Engineer: The target is a Tctex-type dynein light chain from Chloropicon: MDIPAAGLDKADIETTVREAVGSTLGKSTFIHNKVDGWIAKVMETCLKRLAQSAKQYKYVVSCQIMQNAGAGSCVTSTYSWDPRTDDCITVDWQNDHILCIVSVYWLAV

The starting minibinder has 86 residues: SIAAIKQQLIDLARFPDEDSEERVEELARELARELGELLDVDIEPGPRRIRIPGSDAEFLMVQFPVVYPDDDDVPEFYFGILVEVN

What is the site like?

Analyst: It spans the target's K58 to Q67 strand, a helical flank including I39, M43 and L47, and a surface around W81, Y105 and L107. All structures and binding outcomes here are computed, not measured.

Engineer: Is the F77A candidate, changed in the binder's third strand, a poorer binder than the starting sequence?

Analyst: No, it is predicted to be equivalent. Neither has a reliable pose, so contacts cannot explain why the ring is dispensable. The start remains the parent sequence.

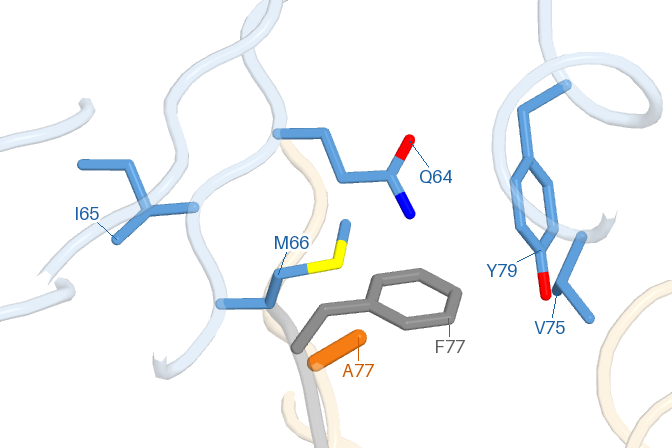
F77A near target Q64, M66 and Y79, with the old side chain gray, the new one orange and target residues blue. Throughout, dashed lines are the polar contacts of just the one model drawn; the text follows the consensus of the predictions, so the two can differ.

Engineer: What is the expected affinity change for I2Y and A13D in the first helix, V74T in a loop and E76L in the third strand?

Analyst: None to speak of. One acidic side chain is added and another removed, but placement stays uncertain and nothing is kept.

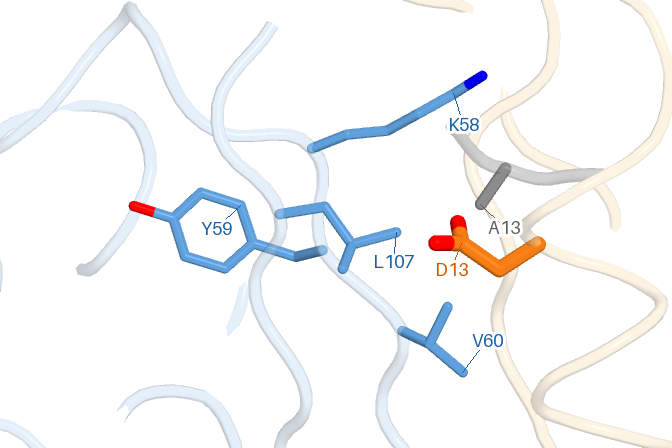
A13D near target K58, V60 and L107.

Engineer: Suppose L38I in the second helix and G80D in the third strand were present. Would binding be poorer?

Analyst: Yes, as modelled. Aspartate generally suits strands poorly, but without a dependable pose or separate replacements, the cause is unclear.

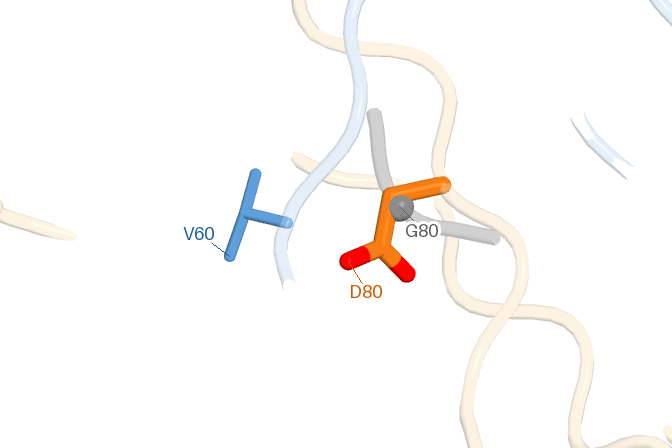
G80D near target V60, with the old binder laid onto the new pose.

Engineer: Does K6L, in the first helix, compromise recognition?

Analyst: No, predicted recognition is unaffected. Trading this charge for a hydrophobic side chain leaves the docking unresolved, and the parent sequence stands.

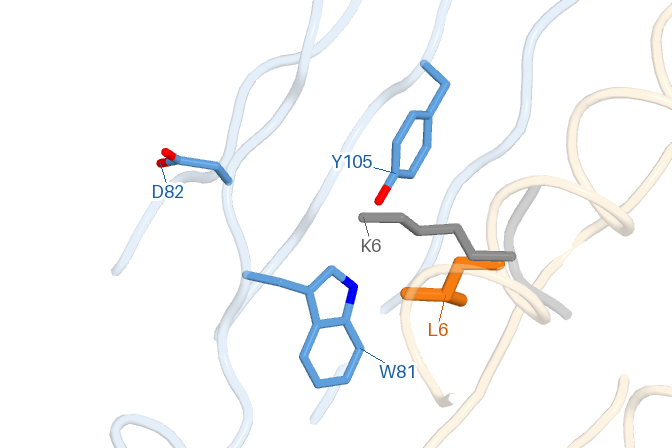
K6L near target W81, D82 and Y105.

Engineer: Would R14Y in the first helix, with F77I, Y78E and E84L in the third strand, be a step backward?

Analyst: Yes, predicted binding worsens. The strand loses two aromatic rings, though there are no trustworthy contacts to show whether that matters.

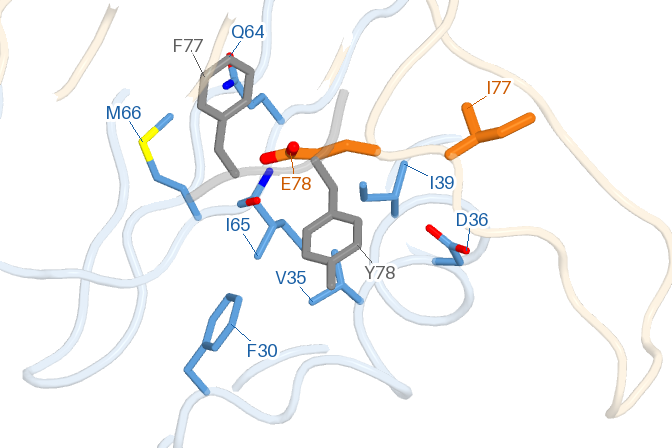
Y78E and F77I near target F30, V35 and M66.

Engineer: Are the helix replacements K6W, A13Y and L38T, plus Q63Y in the second strand, harmful or helpful?

Analyst: Harmful, by prediction. The added aromatics yield no settled pose, so the cause stays open. The start is still the parent sequence.

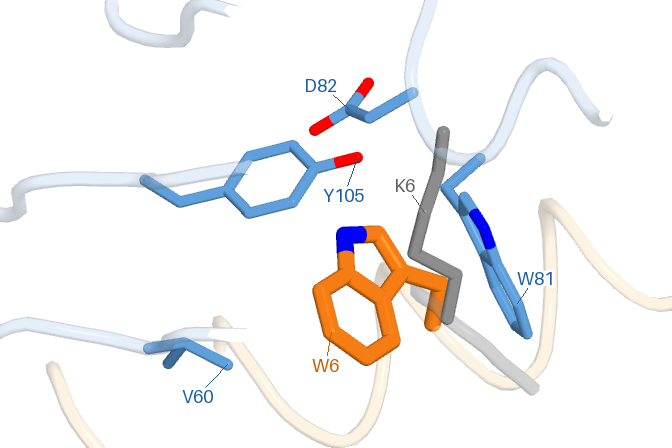
K6W near target V60, W81 and Y105.

Engineer: Is the E84F candidate, altered in the third strand, a poorer binder?

Analyst: No, it is modelled as equivalent and is not kept. With a ring replacing the acid, there is still no clear interface to interpret.

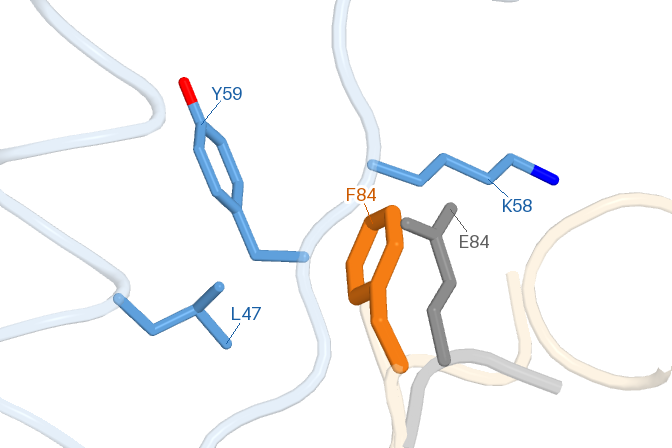
E84F near target L47, K58 and Y59.

Engineer: What affinity change is expected from F77M and L82A, both in that strand?

Analyst: An increase, and this becomes the parent sequence. A credible pose appears: binder M77 rests against target M66 and Y79, while binder A82 forms a backbone hydrogen bond with target V61. Flexible methionine may fit that hydrophobic patch, and small alanine may let the strands pair, but neither replacement is isolated.

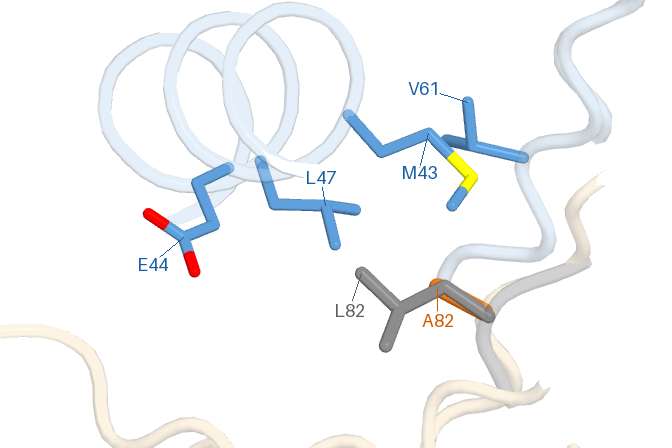
L82A near target M43, L47 and V61.

Engineer: Suppose we add Q7L and R14Q in the first helix, with A82L and E84M. Would binding be poorer?

Analyst: Yes, far poorer in the prediction. The pose becomes unreliable. In the parent sequence, binder Q7 hydrogen-bonds to target R84, binder R14 meets target L107, and binder A82 and E84 pair with the target's strand. Restored leucine may crowd that pairing, though any of the replacements could contribute.

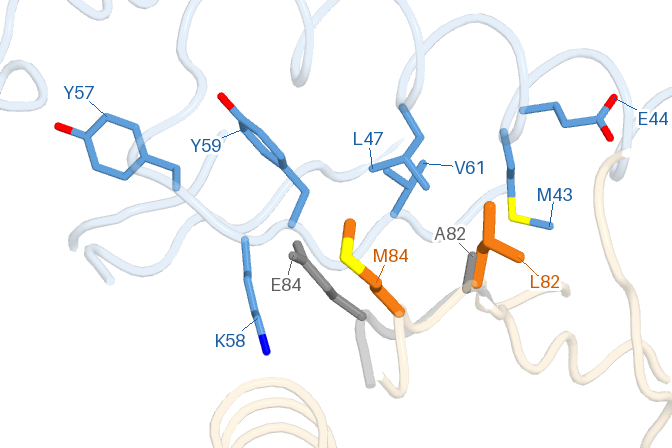
A82L and E84M near target M43, Y59 and V61.

Engineer: Do K6S, A13F, first-strand R48Y and third-strand F79Q compromise recognition?

Analyst: Yes, predicted recognition suffers, and no convincing pose remains. Previously, binder K6 engages target S80 and W81, and binder F79 lies against target S62 and Q64, while binder A13 and R48 only graze the target. Lost packing or added bulk could be responsible.

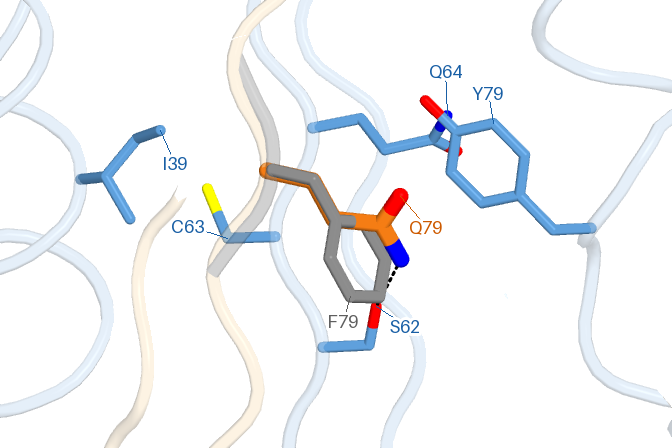
F79Q near target S62, Q64 and Y79.

Engineer: Would F79G alone be a step backward?

Analyst: No, the prediction is more like standing still. The ring's packing on target S62 and Q64 gives way to faint contact with I39, C63 and Q64, suggesting the ring is not essential. The parent sequence keeps F79.

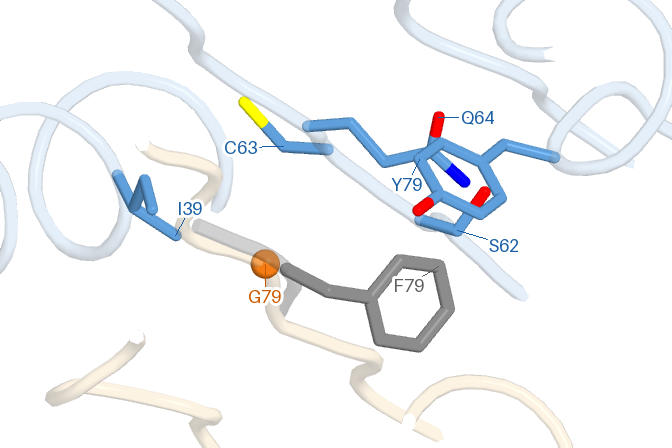
F79G near target I39, S62 and Q64.

Engineer: Are first-helix I10L, loop replacements D70P and V74M, and E84Q harmful or helpful?

Analyst: Helpful, as computed, and all enter the parent sequence. Binder L10 keeps isoleucine's contacts with target Y105 and L107 but exchanges W81 for V60, perhaps fitting that hydrophobic surface better. Binder Q84 preserves glutamate's contacts with target K58 and Y59, so the charge seems unnecessary. Neither loop position makes lasting contact. Other hydrogen bonds shift too, and credit cannot be divided.

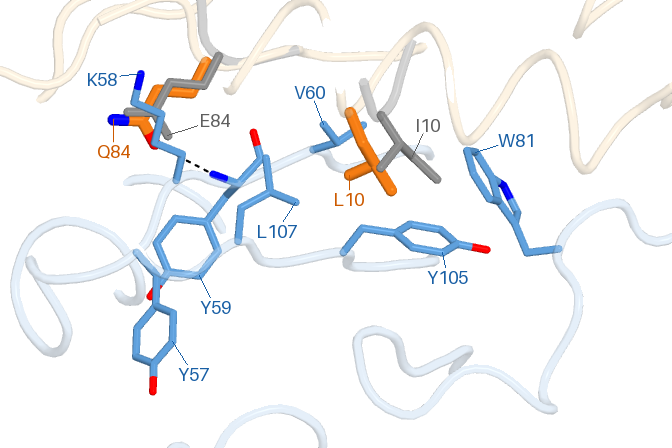
I10L and E84Q near target K58, V60, Y105 and L107.

Engineer: Is a candidate with strand replacements I50F and F59Y and loop replacements A57V and P75S a poorer binder?

Analyst: Yes, it is predicted to be. Binder Y59 gains a hydrogen bond to target E44 but loses phenylalanine's packing on target Y59. Target E44 also loses its contact with binder position 50 and its salt bridge with binder R48. Those losses may outweigh the new bond; the replaced loop residues have little contact either way.

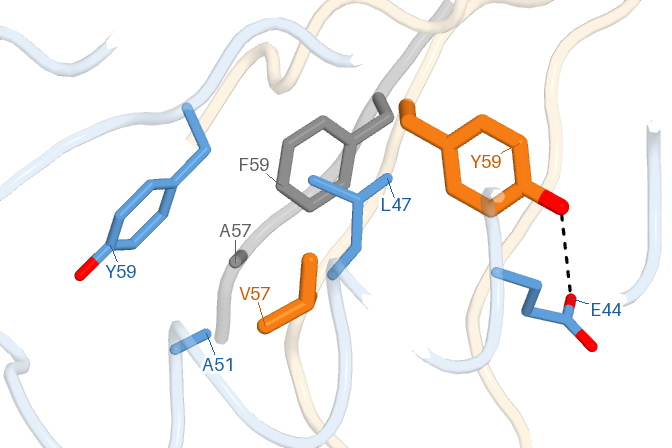
F59Y and A57V near target E44, L47 and A51.

Engineer: What is the expected affinity change for L10F, second-helix E37D, second-strand P65L and A82Y?

Analyst: A large decrease. Binder F10 retains target Y105 but loses V60 and L107. Binder Y82 keeps its backbone bond and reaches target M43 and L47, yet binder R48 loses its salt bridge. The larger rings may shift the fit, since binder positions 37 and 65 have no stable target contact.

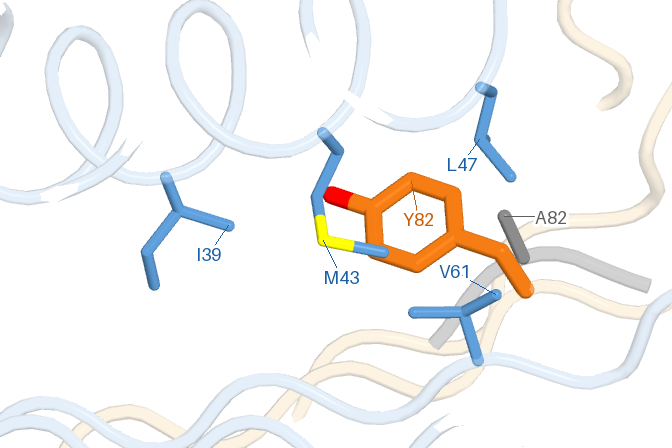
A82Y near target M43, L47 and V61.

Engineer: Suppose the loops carried I52Q and P75S. Would binding be poorer?

Analyst: Yes, as modelled. Binder I52 nestles against target L47, K48 and A51, whereas polar glutamine makes no lasting contact. That loss may outweigh binder S75's closer contact with target Q67. The parent sequence stays.

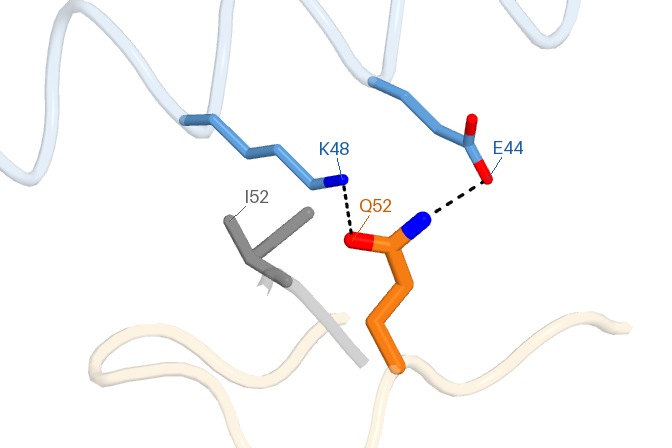
I52Q near target E44 and K48, with the old binder laid onto the new pose.

Engineer: Does Q63F, in the second strand, compromise recognition?

Analyst: No, predicted recognition improves, and it is kept. Glutamine touches target I39 and hydrogen-bonds to the D36 backbone; phenylalanine instead covers D36, I39 and A40. Binder A82 also gains contact with target M43. Broader packing plausibly repays the lost bond. The earlier Q63Y comes with other replacements and no settled pose, so it says little about rings here.

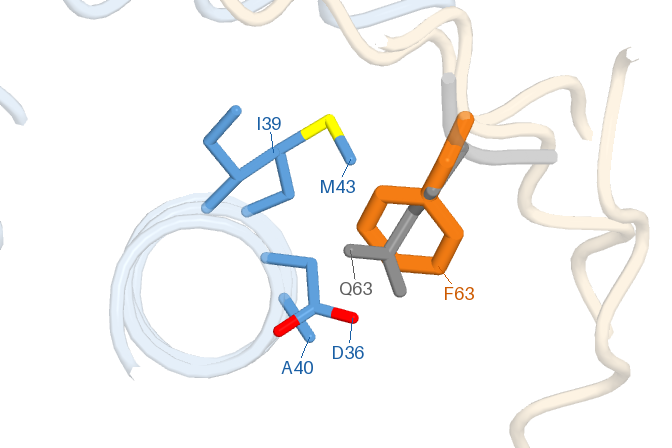
Q63F near target D36, I39 and A40.

Engineer: Which candidate is best overall?

Analyst: The one carrying I10L, Q63F, D70P, V74M, F77M, L82A and E84Q, predicted to bind far better than the start: SIAAIKQQLLDLARFPDEDSEERVEELARELARELGELLDVDIEPGPRRIRIPGSDAEFLMVFFPVVYPPDDDMPEMYFGIAVQVN

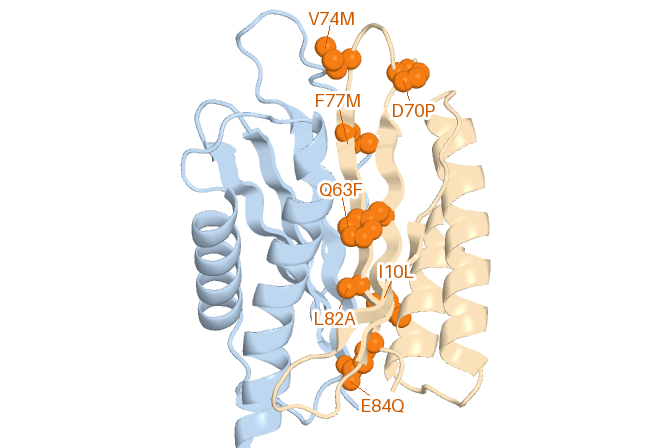
The final complex, with the target pale blue, the binder pale orange and changed side chains as orange spheres.

Engineer: What does this target want from a binder?

Analyst: The predictions favor a strand whose backbone, at binder positions 78, 80, 82 and 84, pairs with target I65, C63, V61 and Y59. They favor small alanine at 82 and hydrophobic side chains around it: methionine at 77, leucine at 10, and isoleucine at 52 with phenylalanine at 59 and 63 against the target's helical flank. Only the gain at 63 is isolated.

Charge at binder 84 and the ring at 79 appear optional. Combined replacements suggest avoiding bulk at 82, a ring at 10, and polar groups at 52 or 59.